Antibody Fv variants against a TfoX N-terminal domain-containing protein

Target, a TfoX N-terminal domain-containing protein: MKYNETLALRVAERLMHIPDVEEKEMFSGLVFMVNGKMCIGVSKESMMVRLDPNILENLSDKDGWQQMVMGDRPMKGYISVLEDVLVRNDELDFWVNLALSFNPLAKASKRNNRKAANL

Starting Fv (H: heavy, L: light, each numbered sequentially; target residues are unprefixed): VH: QVQLVQSGAEVKKPGSSVKVSCKASGYTPEIYDDSWVRQAPGQGLEYLGYIFDAFDYDNYNDKFKGRVTITADKSTSTAYMELSSLRSEDTAVYYCARDLYKNNDILENVWGQGTMVTVSS VL: DVVMTQSPLSLPVTLGQPASISCRSSQSLVDSKEDSALYWFQQRPGQSPRRLIYKASKRDSGVPDRFSGSGSGTDFTLKISRVEAEDVGVYYCMQVNEYPDTFGQGTKLEIK

In silico complex, binder last:
């Protein structure tokens, strides 16, 4: 399996009340686009969460997540949460709610807003 | 095996814009970034910015005050850098570069041949 | 911005002798895995830059083993154990730990 389908369904349930949600297969996983913006991604063993980078200082003592790094470049505002932590519903709710609270502030996808996007 | 081929030299007037292309060949990457670096004559390297298009993620050097825009077209494997409101001090060779990734770690780093942009009245 | 300071800026070397280039950052580049987010580039005359070293000490594919990188934190060194004629060019360090990425000033290596 390319991603954890059970976790993906649990995430989808928590997003059901939101009218503009689109699922896209990417990054060898499933990405939930909320209001045209990347919000949550589900992979085989983890969940990618897009959140306010300024709140990460408040989470330094919390276990089960890591700053997402590509090569040596930290991807500010993107973190990875281990699937083992997310078996608990209160943990999944915590991370989903953080992602949703940031979503209105997140930058929209540039692929959808490029000059040629008027097509 | 990946090669980056840039568009040809440009001569521009102050106040205009330039858009340099960077086409990748010999490879279809899953995850990569597109970076742009310039080098004024006789000077060192200067970072302009990069995009991680797959993550809707970009970083630009604030020195350029929003004059730089980096975009990508996956269908043609081509990245673009546009620099607006050109000034004589923007005269430089502009390089594209690409980091290729596997499992969130760097696999390869590739550079284009450079594009001379001359800004003169 | 993170300031990267190289020394020397000009390095004449006798063919076959070792060379050493220093790079210092204005702040620590250590990541959570104790690797340093520091790259070394070579730019031969008239050519594009080429990465030699990533993570302060790891050689890119195809880079000769006479090139080695060392250091961590704020102080880094690129060494060439035996300089060859093809090593002529300008060498740059670059940090990628904190936006924006920044280069050192460059060190011009020449054969005496």
């Amino acid at each position: 399996m390319k991603y954890n389908e059970t976790l993906a369904l649990r995430v989808a349930e928590r997003l059901m009340h939101i009218p503009d949600v689109e699922e896209k297969e990417m990054f060898s996983g499933l990405v939930f686009m909320v209001n045209g913006k990347m919000c949550i991604g589900v992979s085989k063993e983890s969940m990618m969460v897009r959140l306010d980078p300024n709140i990460l200082e408040n989470l330094s003592d919390k276990d089960g997540w890591q700053q997402m790094v590509m090569g040596d470049r930290p991807m500010k505002g993107y973190i990875s949460v281990l699937e083992d932590v997310l078996v608990r519903n209160d943990e999944l709710d915590f991370w989903v709610n953080l992602a949703l609270s940031f979503n209105p502030l997140a930058k929209a996808s540039k692929r959808n807003n490029r000059k040629a996007a008027n097509l | 095996q990946v090669q980056l081929v840039q568009s040809g030299a440009e001569v521009k007037k102050p106040g205009s814009s330039v858009k340099v292309s960077c086409k990748a060949s010999g490879y279809t990457p899953e995850i990569y970034d597109d970076s742009w670096v310039r080098q004024a004559p006789g000077q060192g390297l200067e970072y302009l910015g990069y995009i991680f298009d797959a993550f809707d993620y970009d970083n630009y050097n604030d020195k350029f005050k929003g004059r730089v825009t980096i975009t990508a077209d996956k269908s043609t494997s081509t990245a673009y850098m546009e620099l607006s409101s050109l000034r004589s001090e923007d005269t430089a060779v502009y390089y594209c570069a690409r980091d290729l990734y596997k499992n969130n770690d760097i696999l390869e780093n590739v550079w284009g041949q450079g594009t001379m942009v001359t800004v003169s009245s | 911005d993170v300031v990267m300071t190289q020394s020397p800026l000009s390095l004449p070397v006798t063919l076959g002798q070792p060379a050493s280039i220093s790079c210092r950052s204005s702040q620590s580049l250590v990541d959570s895995k104790e690797d340093s987010a520091l790259y070394w580039f070579q730019q031969r005359p008239g050519q594009s830059p080429r990465r030699l070293i990533y993570k302060a000490s790891k050689r890119d594919s195809g880079v000769p083993d006479r090139f080695s990188g060392s250091g961590s934190g704020t102080d880094f060194t690129l060494k060439i154990s035996r300089v060859e004629a093809e090593d002529v060019g300008v060498y740059y360090c670059m940090q990628v730990n904190e936006y924006p990425d920044t280069f050192g000033q460059g060190t011009k290596l020449e054969i005496k």

All structures and changes in binding were predictions, not measurements.

1. The first round tried H:Y101G + L:V96I. H:Y101 had rested on the target's M70 and G71, and L:V96 on D72. The predicted loss was large, and the starting design remained the parent sequence. No reliable pose emerged, so lost aromatic packing was only a possible cause.

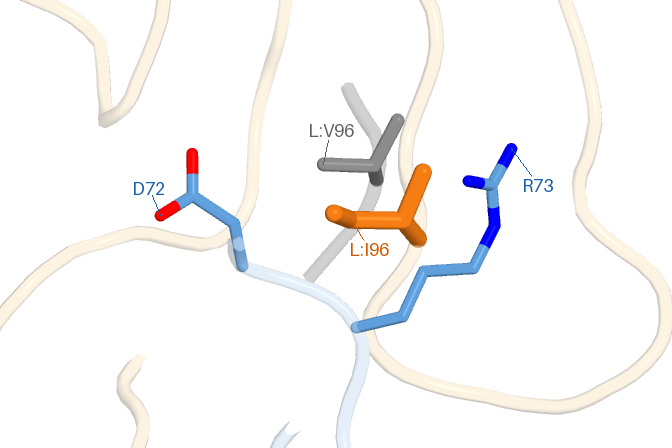
L:V96I near D72 and R73, with the old side chain gray, the new one orange and target residues blue. Each close-up shows one of several predicted models, with close polar atoms joined by dashes; the discussion ignores those that don't recur across predictions.

2. H:D56S shortened a CDR-H2 residue that had hydrogen-bonded to S109. Predicted binding was essentially unchanged, and the substitution was dropped. Serine only grazed R50 and Y78, and H:D53 lost its salt bridge to R111, perhaps offset by new packing of H:F55 against M38.

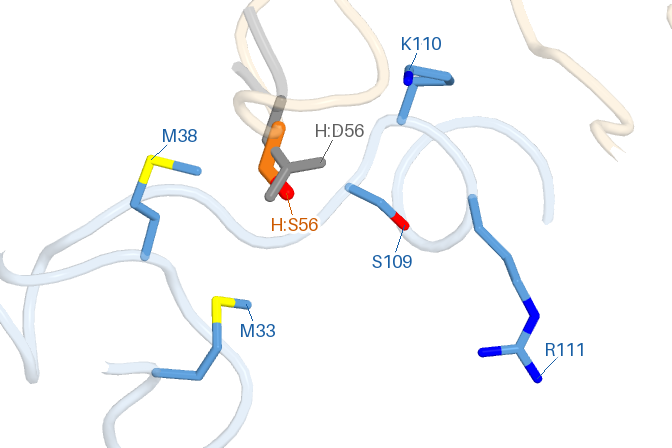
H:D56S with M38, S109 and R111.

3. H:D56R + H:Y101L + L:K55T replaced residues touching S109, M70 and G71, and D72, respectively. The variant was predicted to bind far worse and was discarded. It could not be placed reliably; losing the tyrosine again, or bringing arginine near a basic patch, may have been responsible.

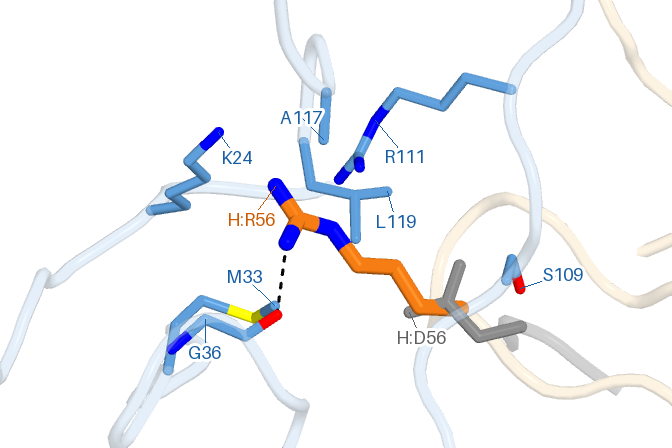
H:D56R with K24, S109 and R111.

4. L:D101S removed a CDR-L3 salt bridge to R73. The predicted effect was neutral, and the parent sequence stayed. Serine hardly reached R73, but H:S35 gained a hydrogen bond to it and H:D33 packed against it, which probably compensated.

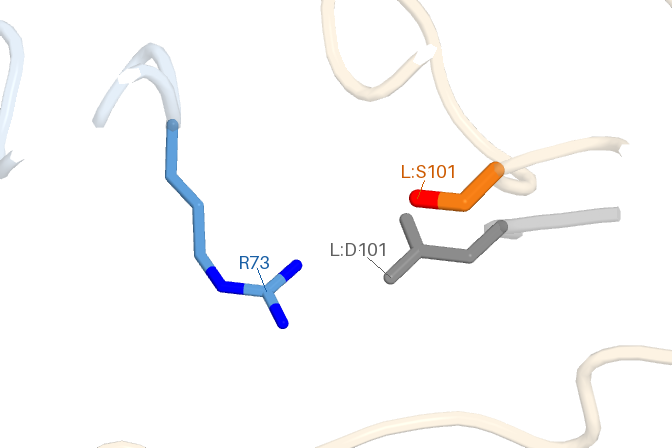
L:D101S beside R73.

5. H:D33E + H:Y57D altered another salt-bridge partner of R73 and a tyrosine that lay against M75 and Y78 and bonded to the K76 backbone. The pair was predicted to impair binding and was dropped. H:E33 kept the bridge, while H:D57 retained only M75, suggesting that a small acid replaced the ring poorly.

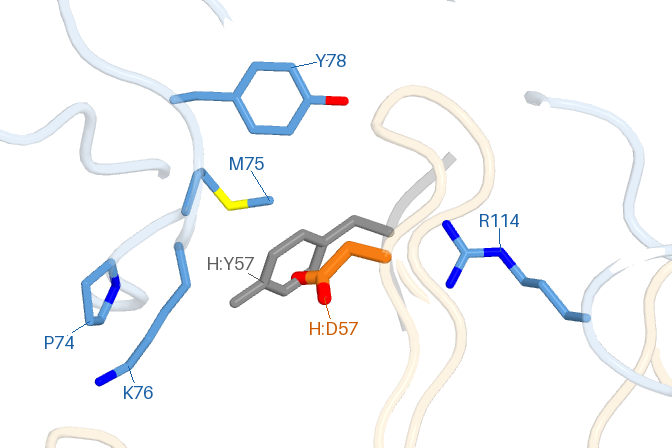
H:Y57D with M75, K76 and Y78.

6. L:D31N neutralized a CDR-L1 aspartate close to the acidic D72. It brought a predicted gain and entered the parent sequence. Asparagine hydrogen-bonded to D72, while neighboring L:S32 and L:K33 reached Q67 and V69. The similarly sized amide likely turned repulsion into attraction.

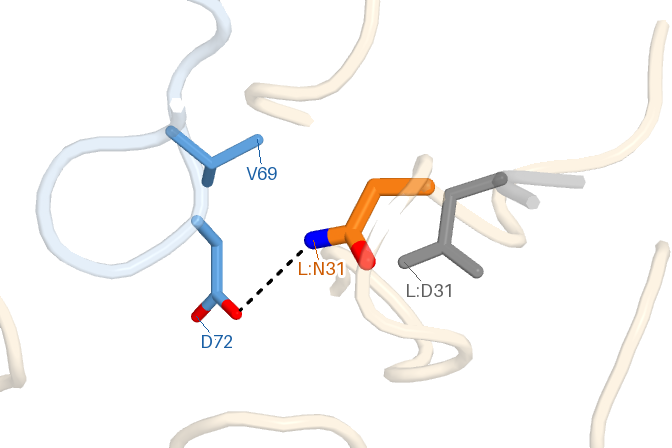
L:D31N with V69 and D72.

7. In H:I31M + H:D33W + L:A37N, the isoleucine had touched F27 and M70, the aspartate had paired with R73, and the alanine had touched D72. The predicted effect was negative, and none was kept. Tryptophan packed against M70 and R73 without replacing the charge, and its bulk may have caused the accompanying shift in pose.

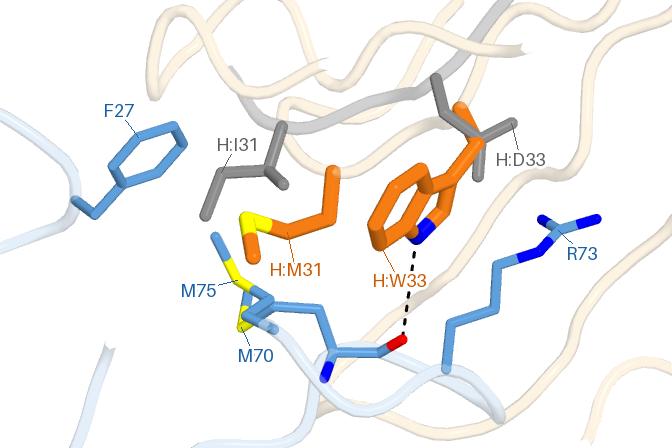
H:D33W + H:I31M with F27, M70 and R73.

8. H:A54V + L:D35H + L:E98Q changed an alanine on F27, an acid near D72 and a glutamate without lasting contacts. Predicted binding held level, so the parent sequence stood. Valine still met F27. Any relief of repulsion at D72 may have been cancelled by lost contacts, including the L:Y39 hydrogen bond to it.

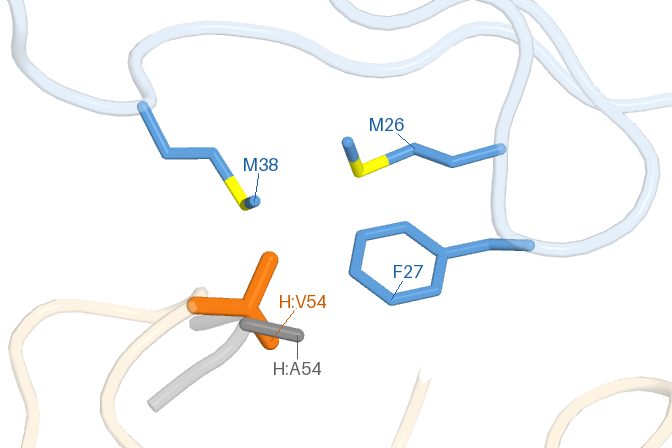
H:A54V with M26, F27 and M38.

9. H:A54M + H:D58E lengthened residues that touched F27 and paired with K107. Neither gain nor loss was predicted, and both were left out. Methionine stayed on F27, and glutamate bridged both K107 and K110. Salt bridges to flexible lysines often add little, which may have applied here.

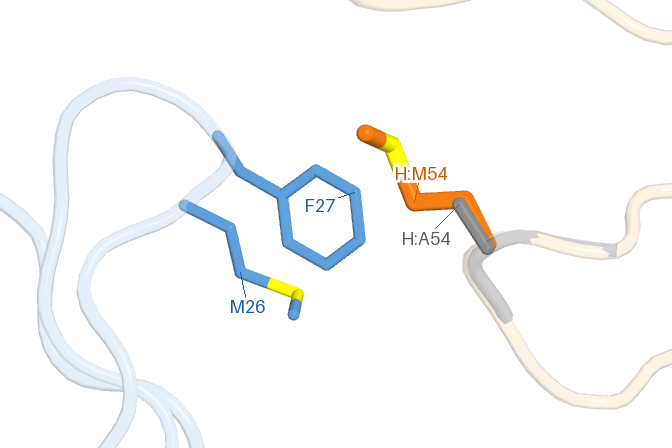
H:A54M with M26 and F27.

10. H:N104F + L:Y99E replaced a CDR-H3 asparagine, which touched M70 and shared a backbone hydrogen bond with G71, and a tyrosine without persistent contacts. The variant was predicted to bind better and became the parent sequence. Phenylalanine kept the backbone bond and covered F27, M68 and M70, whereas L:E99 only brushed P74 and K76. Burial of that hydrophobic patch was the likelier cause, though neither substitution was tested alone.

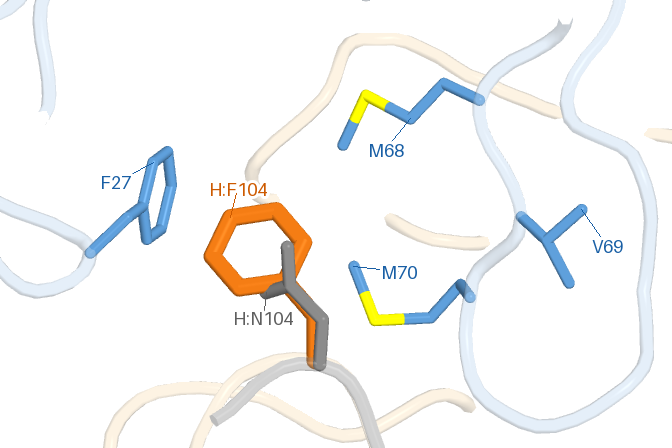
H:N104F with F27, M68 and M70.

11. H:D99E + L:D35P changed a salt-bridge partner of R73 and the acid near D72. A predicted loss followed, leaving the parent sequence in place. H:E99 no longer held R73, suggesting that side-chain length mattered. Proline may also have disturbed CDR-L1, which lost contacts with V69 and Q67.

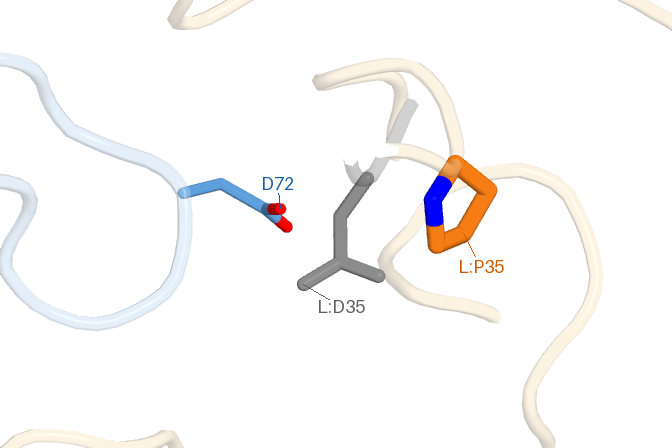
L:D35P beside D72.

12. H:D33Q + H:Y50D + L:A37H replaced an acid and a ring that both engaged R73, plus the alanine on D72. The predicted effect was strongly negative, and the set was discarded. H:Q33 and L:H37 hydrogen-bonded to R73 and D72, respectively, but H:D50 scarcely reached R73. The new bonds probably could not replace a salt bridge and aromatic packing.

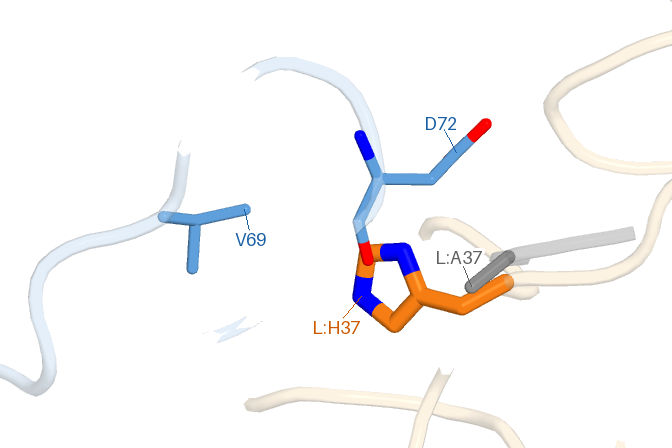
L:A37H with V69 and D72.

13. H:F52L + H:F55M + H:D56E all lay in CDR-H2. Both phenylalanines had touched M70 and M75, with H:F55 also reaching F27, M38, M48, M68 and Y78; H:D56 had paired with R50 and touched S109. The set was predicted to improve binding and joined the parent sequence. Leucine and methionine preserved most of the packing. Glutamate kept the R50 bridge, added contact with M38 and A108, and bonded to the M38 backbone. Its longer reach may have helped, but its share was not isolated.

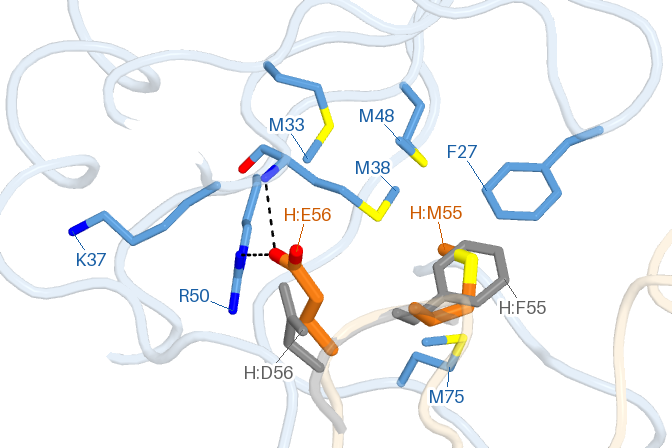
H:F55M + H:D56E with F27, M38, R50 and M75.

14. H:D58M removed an acid that by then paired with K110. Predicted binding stayed about the same, and the substitution was not retained. Methionine found no stable partner, so that salt bridge appeared dispensable.

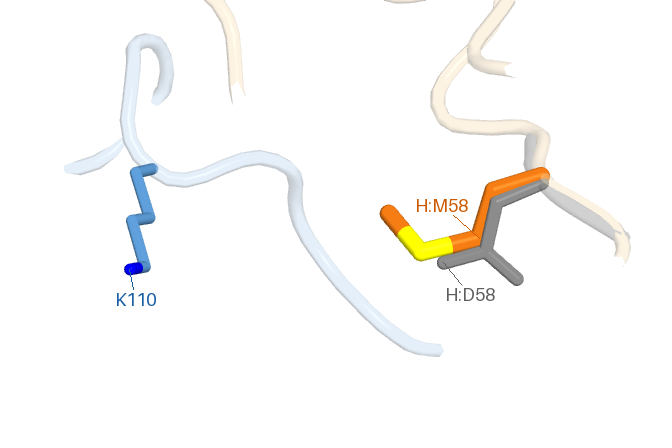
H:D58M beside K110.

15. In H:D53N + H:D58P + L:S36A, H:D53 had hydrogen-bonded along S109 to R111 and paired with R111, H:D58 had paired with K110, and L:S36 had grazed D72. The variant scored below the parent sequence in the prediction and was dropped. Both heavy-chain positions lost their contacts. Given round 14, the missing H:D53 network or strain from proline seemed likelier causes than the lost K110 bridge.

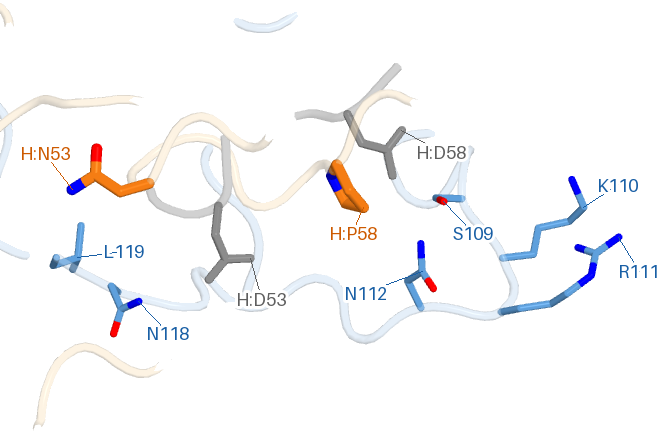
H:D53N + H:D58P with S109, K110 and R111.

16. H:Y101N + H:F104I removed two CDR-H3 rings that together contacted F27, M68, M70, G71 and R73. The pair was predicted to bind worse and was set aside. Neither replacement held a steady contact, presumably because the smaller side chains could not span this surface.

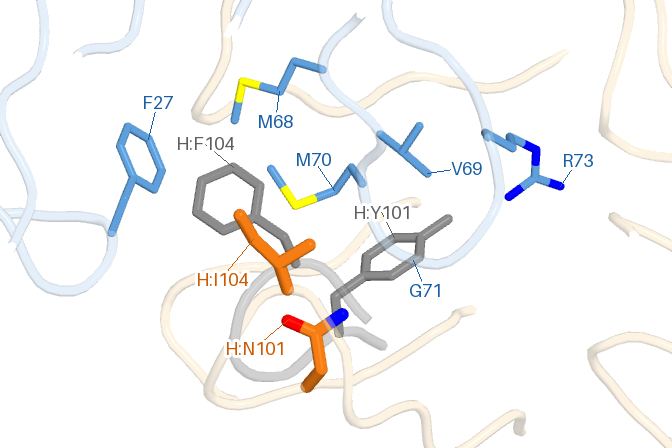
H:F104I + H:Y101N with F27, M68, M70, G71 and R73.

17. H:D34P changed a CDR-H1 residue with no consistent target contact. The predicted loss was large, and the parent sequence was retained. Proline made no lasting contact either, but the pose moved, with H:E30 leaving F27 and H:I31 leaving M70. Its rigid backbone, lacking an amide hydrogen, probably distorted the support for the loop.

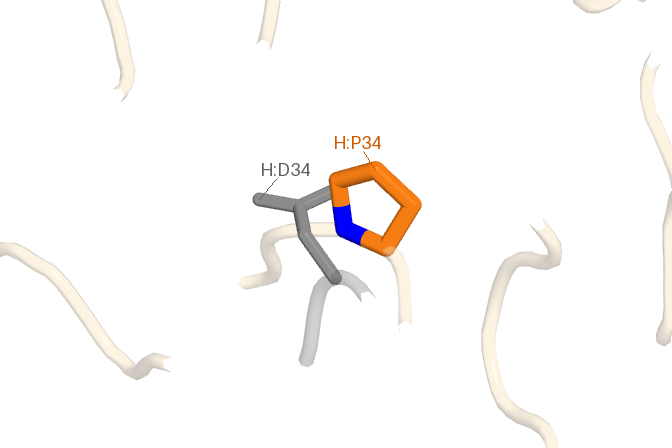
H:D34P, with the old binder laid onto the new pose and no target residue near enough to draw.

The best design came from round 13 and was predicted to bind far better than the start. It carried H:F52L + H:F55M + H:D56E + H:N104F + L:D31N + L:Y99E.

Final sequence: VH: QVQLVQSGAEVKKPGSSVKVSCKASGYTPEIYDDSWVRQAPGQGLEYLGYILDAMEYDNYNDKFKGRVTITADKSTSTAYMELSSLRSEDTAVYYCARDLYKNFDILENVWGQGTMVTVSS VL: DVVMTQSPLSLPVTLGQPASISCRSSQSLVNSKEDSALYWFQQRPGQSPRRLIYKASKRDSGVPDRFSGSGSGTDFTLKISRVEAEDVGVYYCMQVNEEPDTFGQGTKLEIK

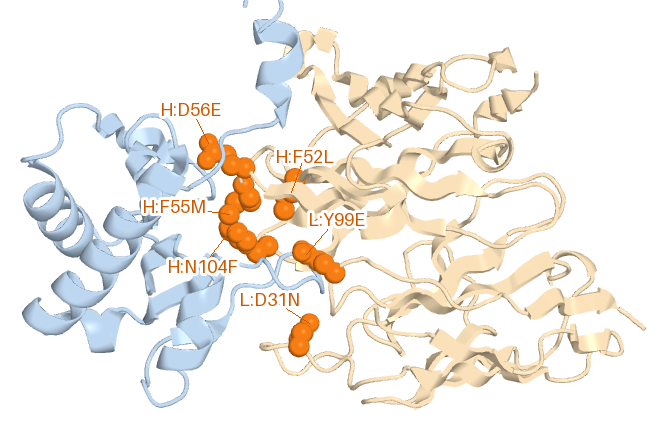
The final complex, with the target pale blue, the binder pale orange and side chains differing from the start as orange spheres.

The predictions favored hydrophobic cover over F27, M68, M70, M75 and Y78, with aromatic rings at H:57, H:101 and H:104 and nonpolar side chains at H:52 and H:55. Around R73 they favored short aspartates at H:33 and H:99 with tyrosine at H:50, and beside D72 a neutral amide at L:31. Aspartate at H:53 suited R111 and glutamate at H:56 suited R50, while H:54, H:58 and L:101 tolerated some change. Many of these preferences rested on combined substitutions and remained inferences. On the same evidence, the predictions favored avoiding an acid at L:31, removal of the CDR-H3 rings, longer or neutral replacements for H:D33 and H:D99, and proline within the binding loops, even at a position that does not touch the target.